# A nanobody on the surface of an N-acetyltransferase

Let's begin with the surface our nanobody covers. The target is an N-acetyltransferase from Bifidobacteriaceae, and it offers a helix with exposed hydrophobic side chains, several neighbouring loops, and charged residues around the rim.

The target sequence: MTEYTYRIAGEHDLRAITDIYNAAVIAGGSSADLSPRTLEQRKVWVESHQDPYAVFVVEAADDDGNPQAVGFGALSVFYDRAGYDGVTDLAYYVDPAWQGKGVGTYTLTKLLEECRKRNMRKACGIIFADNAGSIALMRRFGFTQFGLMPAAATDSTGTMRDMSYWYLDL

Our starting nanobody: EVQLVESGGGLVQPGGSLTLSCAASGFTVSSYVMAWYRQAPGKKRELVAAILIDGSTYYMDSVKGRFTISRDNAKNSVYLQMNSLRAEDTAVYYCARVNRDKPGSISWGQGTLVTVSS

Predicted complex (target, then binder):
């Protein structure tokens, strides 16, 4: 059984976060970014997360027993109006080599635990409607779909996709 | 049927060069995001380089300036030119097509081994 750990992301995690994110962008179907982000762009994104928002790295041991990043997750600002304080937009990305090994479930479990510790009111997921893995996670964790925007955004593959919107009361 | 056949791997000394080729059939390479991944022993498979539909390219930081991805639409093929090879480049290299019908779905070739050894 693979054991995962998680922790607050630090500066030394920026390359791993950037690589995992860009692999997801290139694979398509999980991000509306059309092209990979630079290390500096991801540094800015990570550093923009001020308390109670945060970015976390998920780790597993490699064959030598050393920790390696296998995913990351974030509690991001949902919308930049003070009336939305306590509503977070969840992000989670799994290294493609670790898909199907429980990293997504682990990450979402820990993000929700952190939401509760930080007194968040609602967690949101904004997910391409044909992303079956993420949709399955939303349903498993009891999120309620509250929207569908047809033909909402293009991913890096050039595919126009519908966007689904989900929330969970905390 | 989608097929990706890699070739060009082998044993090379540090500082050397190799060209990997990926012959594609069952689809047109220019209509898809095409990529090279690699997997070193005991490590995760990682994205090395990609060429997007519009022809723009992406490289992981450790290979920038040393590796070049390209495609030849007439031959329906994708290439990875690897220069200034290092021991840490030792891996099985996989040609990949990013599928469009299922998000995150990738079609893989069988892989070609590159060994960089002094």
């Amino acid at each position: 059984m693979t054991e995962y750990t998680y922790r607050i992301a630090g500066e030394h995690d920026l390359r791993a976060i950037t690589d995992i994110y860009n692999a997801a962008v290139i694979a398509g179907g999980s991000s509306a970014d059309l092209s990979p982000r630079t290390l500096e762009q991801r540094k800015v994104w990570v550093e923009s997360h001020q308390d109670p928002y945060a970015v976390f790295v998920v780790e597993a041991a490699d064959d030598d027993g050393n920790p390696q990043a296998v995913g990351f997750g974030a509690l991001s600002v949902f919308y930049d109006r003070a009336g939305y304080d306590g509503v977070t937009d969840l992000a989670y990305y799994v290294d493609p080599a670790w898909q199907g090994k429980g990293v997504g479930t682990y990450t979402l479990t820990k993000l929700l635990e952190e939401c509760r510790k930080r007194n968040m009111r609602k967690a949101c997921g904004i997910i391409f409607a044909d992303n079956a893995g993420s949709i399955a996670l939303m349903r498993r964790f009891g999120f309620t779909q509250f929207g569908l925007m047809p033909a909402a955004a293009t991913d890096s593959t050039g595919t126009m996709r519908d966007m689904s919107y989900w929330y969970l009361d905390l | 049927e989608v097929q990706l056949v890699e070739s060009g791997g082998g044993l090379v000394q540090p500082g050397g060069s190799l060209t990997l080729s990926c012959a594609a059939s069952g689809f047109t390479v220019s209509s898809y995001v095409m990529a090279w991944y690699r997997q070193a022993p005991g490590k995760k498979r990682e994205l090395v380089a990609a060429i997007l539909i519009d022809g723009s390219t992406y490289y992981m930081d450790s290979v920038k300036g040393r590796f070049t991805i390209s495609r030849d639409n007439a031959k329906n093929s994708v290439y990875l030119q690897m220069n200034s090879l290092r021991a840490e480049d030792t891996a099985v290299y996989y040609c990949a097509r990013v599928n469009r019908d299922k998000p995150g779905s990738i079609s893989w070739g069988q892989g070609t081994l590159v060994t960089v050894s002094s």

Numbering runs sequentially along each chain and follows no antibody scheme. Every structure and every effect on binding here is computed, not measured.

At the start, the binder's L47, A50, Y58 and V98 gather around I26 on the target helix. In CDR3, P103 rests against the target's loops, and G104 makes a backbone-to-backbone hydrogen bond with target G28. Framework residues K43, K44 and D61 form salt bridges with the target's D62, D95 and R15, respectively. Each round modifies the best design so far, which we'll call the template.

## Round 1: I to L at position 53, R to K at position 100

With these two substitutions, predicted binding is improved. In CDR3, R100 only grazes target T157, T159 and R161, whereas K100 hydrogen-bonds to R161 through its backbone. In CDR2, position 53 remains a light contact around target T157. Binder L52 gains packing against target S35, while Y58 loses it against target I26. We can't divide the credit, and both substitutions enter the template.

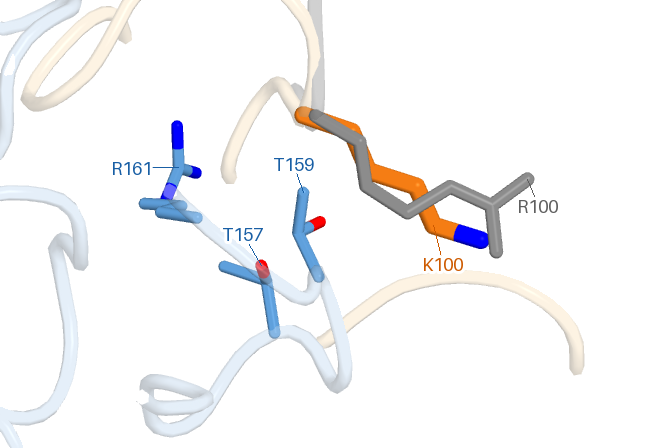
R to K at position 100, with the old side chain gray, the new one orange, and target T157, T159 and R161 blue. The close-ups each come from a single predicted structure, whose polar contacts are dashed; only those that persist from model to model count as bonds in the text.

## Round 2: L to Y at position 53, K to L at position 100

This pair brings a large predicted loss. The binder has no reliable placement, so there are no new contacts to read. A bulkier ring at 53 or a purely hydrophobic side chain at 100 may suit the polar target surface around T157 poorly.

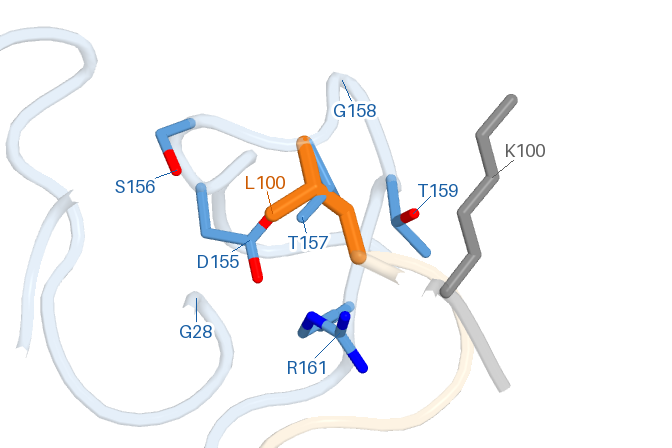
K to L at position 100, overlaid on the template's pose near target T157, T159 and R161.

## Round 3: N to Q at position 99, K to W at position 100

The variant is predicted to bind far more weakly. In the template, N99 brushes target T157 and K100 bonds to target R161; afterwards, no arrangement can be trusted. Tryptophan may be too bulky here, though the longer glutamine could contribute.

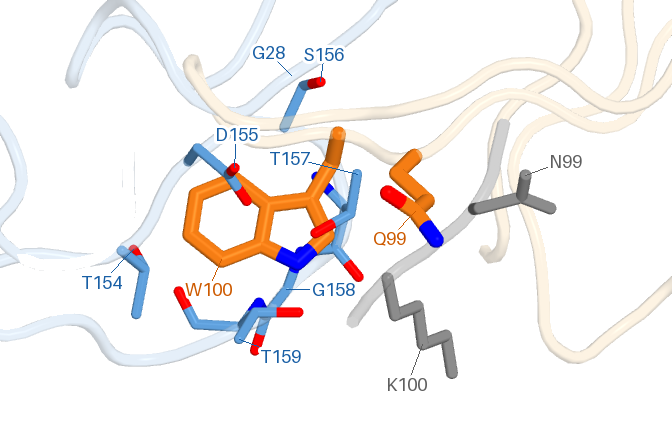
N to Q at position 99 and K to W at position 100, overlaid on the template's pose beside target G28 and T154 through T159.

## Round 4: V to A at position 98

This substitution is predicted to be helpful. Valine lies against target I26 and A27, and alanine keeps only A27. But look at the binder's other residues: V33 now meets target I26, and I106 meets target A27. Trimming two methyl groups plausibly lets the surrounding side chains settle onto the helix. A98 joins the template.

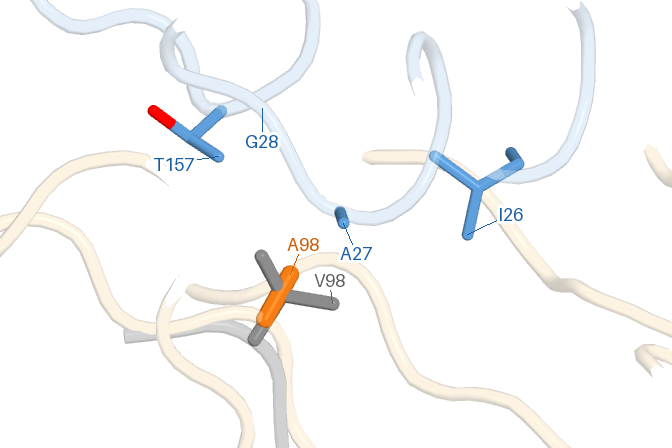
V to A at position 98, with target I26, A27, G28 and T157.

## Round 5: K to T at position 100, I to M at position 106

Here predicted binding is reduced. T100 lacks the backbone hydrogen bond to target R161, and binder P103 loses its contact with target N131. Methionine covers target A27 just as isoleucine does. That points toward position 100, without isolating it, and we keep the template.

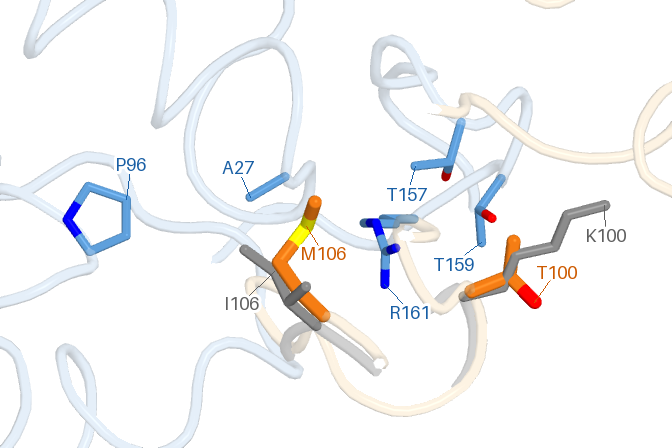
K to T at position 100 and I to M at position 106, with target A27, T157, T159 and R161.

## Round 6: A to N at position 98, P to S at position 103

Together, these are predicted to be very harmful. The template sets A98 against target A27 and P103 against target G29, D130 and N131, but the variant yields no dependable complex. Asparagine may crowd the helix, and giving up proline's rigid ring may loosen CDR3.

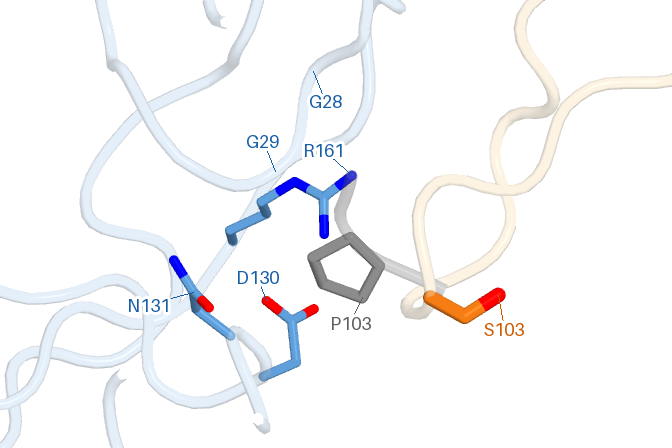
P to S at position 103, with target G29, D130 and N131.

## Round 7: A to Y at position 98

Predicted binding is sharply reduced. The binder's position becomes uncertain, and this time a single substitution is responsible. Since alanine also outperforms valine, the natural inference is that the space beside target A27 is too small for an aromatic ring.

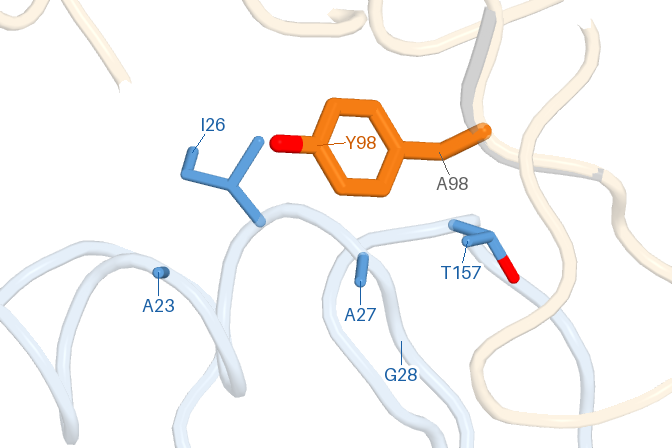
A to Y at position 98, superimposed on the template's pose near target A23, I26 and A27.

## Round 8: L to E at position 52, P to S at position 103

We get a large predicted loss, with no credible docking geometry. Binder L52 ordinarily leans on target S35 and P36, neither of which offers glutamate a positive partner. Serine at 103 appears in round 6 too, but in both cases a companion substitution obscures its own effect.

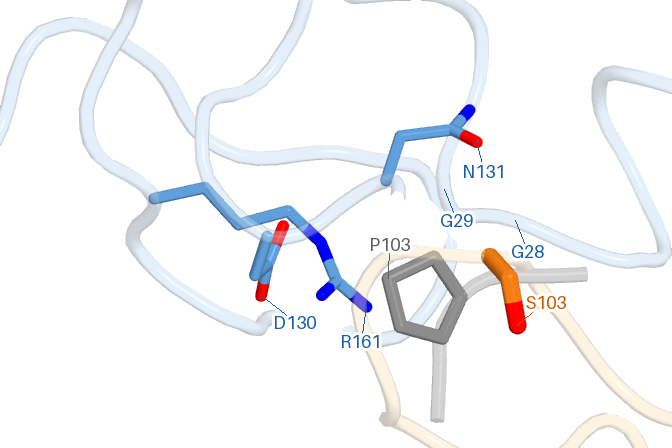
P to S at position 103, superimposed on the template's pose near target G29, D130 and N131.

## Round 9: L to Q at position 53, G to Y at position 104

This design is predicted to bind more weakly. Q53 trades packing on target T157 for a hydrogen bond to its backbone. Y104 keeps the bond to target G28, adds one to S30, and lies against A24, S30, P96 and Q99. The contacts don't explain the loss, a reminder that a busier interface need not be a better one.

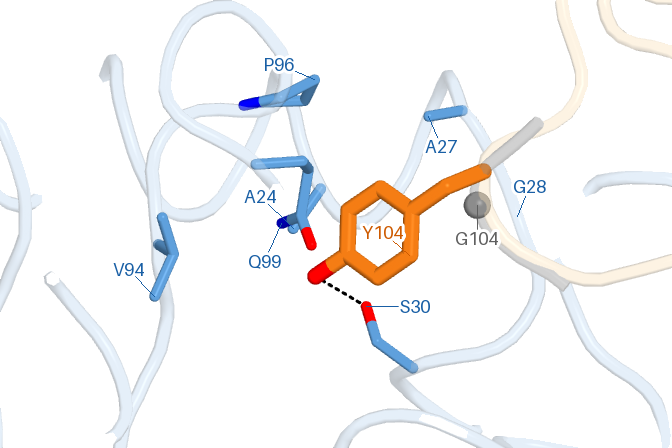
G to Y at position 104, with target A24, G28, S30, P96 and Q99.

## Round 10: L to D at position 53, Y to W at position 58

The predicted loss is large, and the binder adopts a different pose. Position 53 leaves target T157 for a salt bridge with R140. Position 58 leaves target N22 and P36 for I135, R139 and W166. These contacts belong to another site, suggesting that the pair fits the original one poorly.

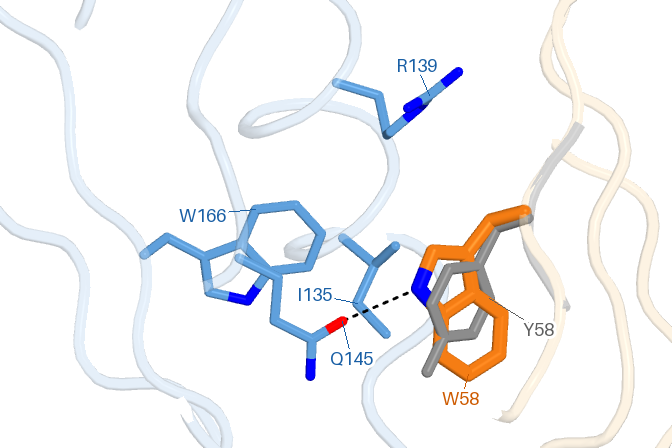
Y to W at position 58, with the old binder laid onto the new pose near target I135, R139 and W166.

## Round 11: G to E at position 104

Predicted binding is essentially unchanged. Glutamate preserves the backbone bond to target G28, rests against S30 and hydrogen-bonds to N131. Perhaps the cost of stripping water from a charged group offsets those additions. The template keeps its glycine.

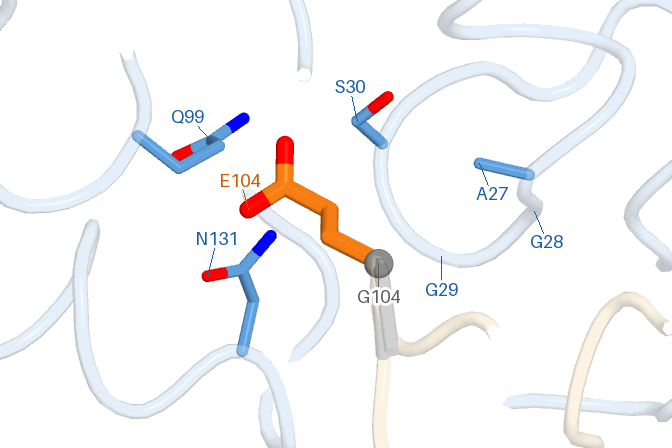
G to E at position 104, with target G28, S30 and N131.

## Round 12: K to H at position 100

On its own, this substitution is predicted to be very harmful. Histidine sits against target T157, and the hydrogen bond to R161 disappears. That bond uses the binder's backbone, so the side chain probably acts indirectly: flexible lysine may permit a loop position that the ring does not.

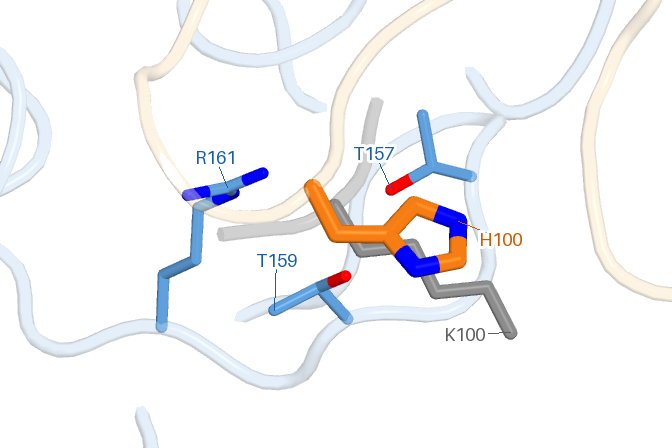
K to H at position 100, with target T157, T159 and R161.

## Round 13: P to A at position 103, I to L at position 106

The pair is predicted to be harmless, with no clear gain. Alanine retains proline's contacts with target G29, D130 and N131, and leucine retains the contact with target A27. So proline's ring seems dispensable, at least alongside L106. The template stays as it is.

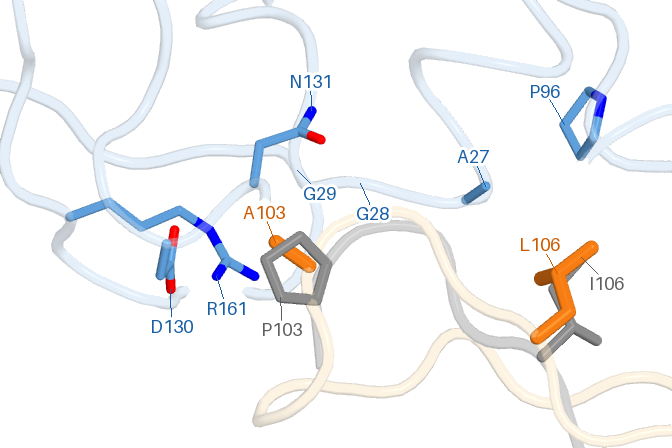
P to A at position 103 and I to L at position 106, with target A27, G29, D130 and N131.

## Round 14: L to I at position 52, K to R at position 100

The result is a predicted loss. I52 still reaches target S35 but loses P36, perhaps because isoleucine branches closer to the backbone. R100 keeps the backbone bond to target R161, so that bond doesn't strictly require lysine. The contacts implicate position 52, although either substitution could matter.

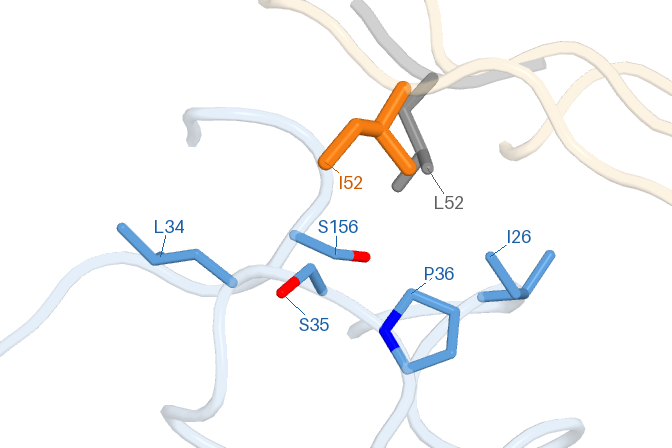
L to I at position 52, with target L34, S35 and P36.

## Round 15: Y to R at position 58, A to M at position 98

This variant is predicted to bind much more weakly, and no convincing complex emerges. Methionine fits our suspicion that position 98 has little room. Arginine also replaces the ring lying on target N22 and P36 with a flexible, charged chain, so the cause remains open.

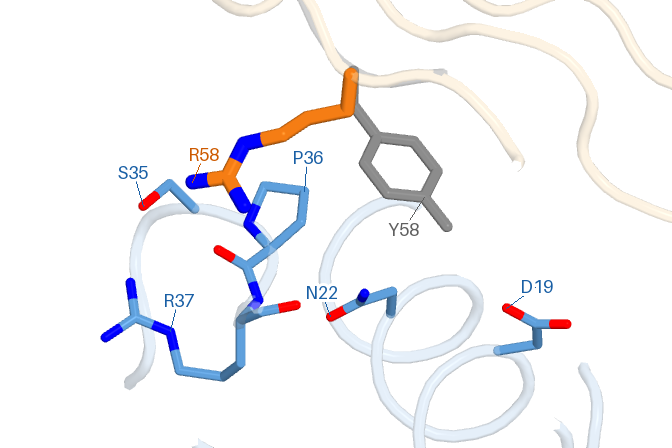
Y to R at position 58, placed on the template's pose near target N22, P36 and R37.

## Round 16: Y to G at position 58, G to K at position 104

Predicted binding is greatly reduced. G58 loses target N22 and only skims P36. Farther away, binder L53 loses its packing on target T157, and K100 its bond to target R161. K104 makes the same contacts as glutamate in round 11, so the missing tyrosine ring is the likelier cause, though the charge at 104 differs too.

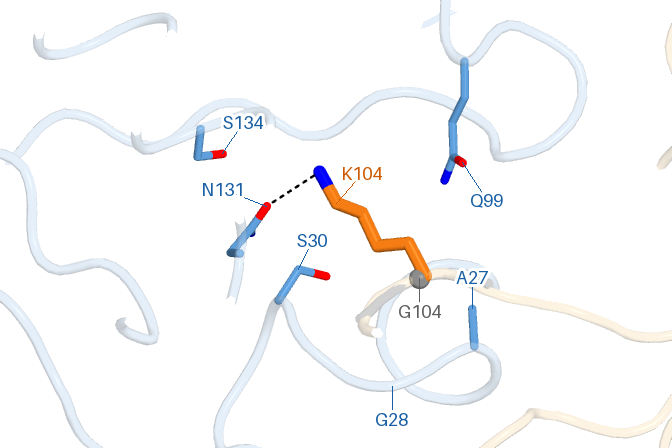
G to K at position 104, with target G28, S30 and N131.

## Round 17: G to E at position 104, I to L at position 106

This combination gives a predicted gain. E104 keeps the backbone bond to target G28 and adds packing on S30 and a hydrogen bond to N131, while L106 stays on target A27. Only leucine distinguishes this design from round 11, so it appears to help alongside E104, though it brings no gain alongside A103. The contacts don't reveal why. Both substitutions are carried forward.

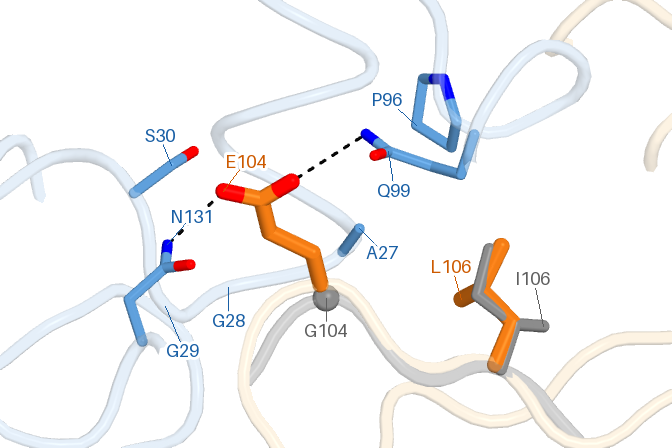
G to E at position 104 and I to L at position 106, with target A27, G28, S30 and N131.

## The resulting design

The round 17 design ranks highest: EVQLVESGGGLVQPGGSLTLSCAASGFTVSSYVMAWYRQAPGKKRELVAAILLDGSTYYMDSVKGRFTISRDNAKNSVYLQMNSLRAEDTAVYYCARANKDKPESLSWGQGTLVTVSS

It differs from the start by L53, A98, K100, E104 and L106. It is predicted to bind far more tightly than the starting nanobody, and its interface is modelled with confidence.

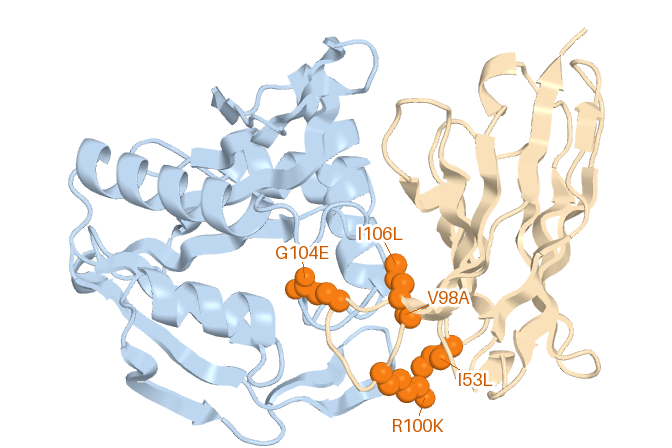
The whole final complex, with the target pale blue, the binder pale orange, and side chains that differ from the start as orange spheres.

## What this target wants from a binder

On the target helix, the predictions favor a close hydrophobic fit. Binder V33, L47 and A50 surround target I26, while a small alanine at 98 and a leucine at 106 cover target A27. Beside them, the favored designs keep an aromatic Y58 on target N22 and P36, L52 on target S35 and P36, and L53 on target T157, although our evidence for those three comes from paired substitutions.

Along CDR3, the predictions favor lysine at 100, with its backbone bonded to target R161, and accept proline or alanine at 103. Glutamate at 104, together with L106, does best, holding the backbone bond to target G28 while reaching S30 and N131. At the rim, the binder's K43, K44 and D61 retain their salt bridges, though no round tests them.

Above all, the predictions argue against bulk at 98 and histidine at 100. Less directly, they discourage large hydrophobic residues at 100, acidic residues at 52 or 53, serine at 103, and giving up the tyrosine at 58.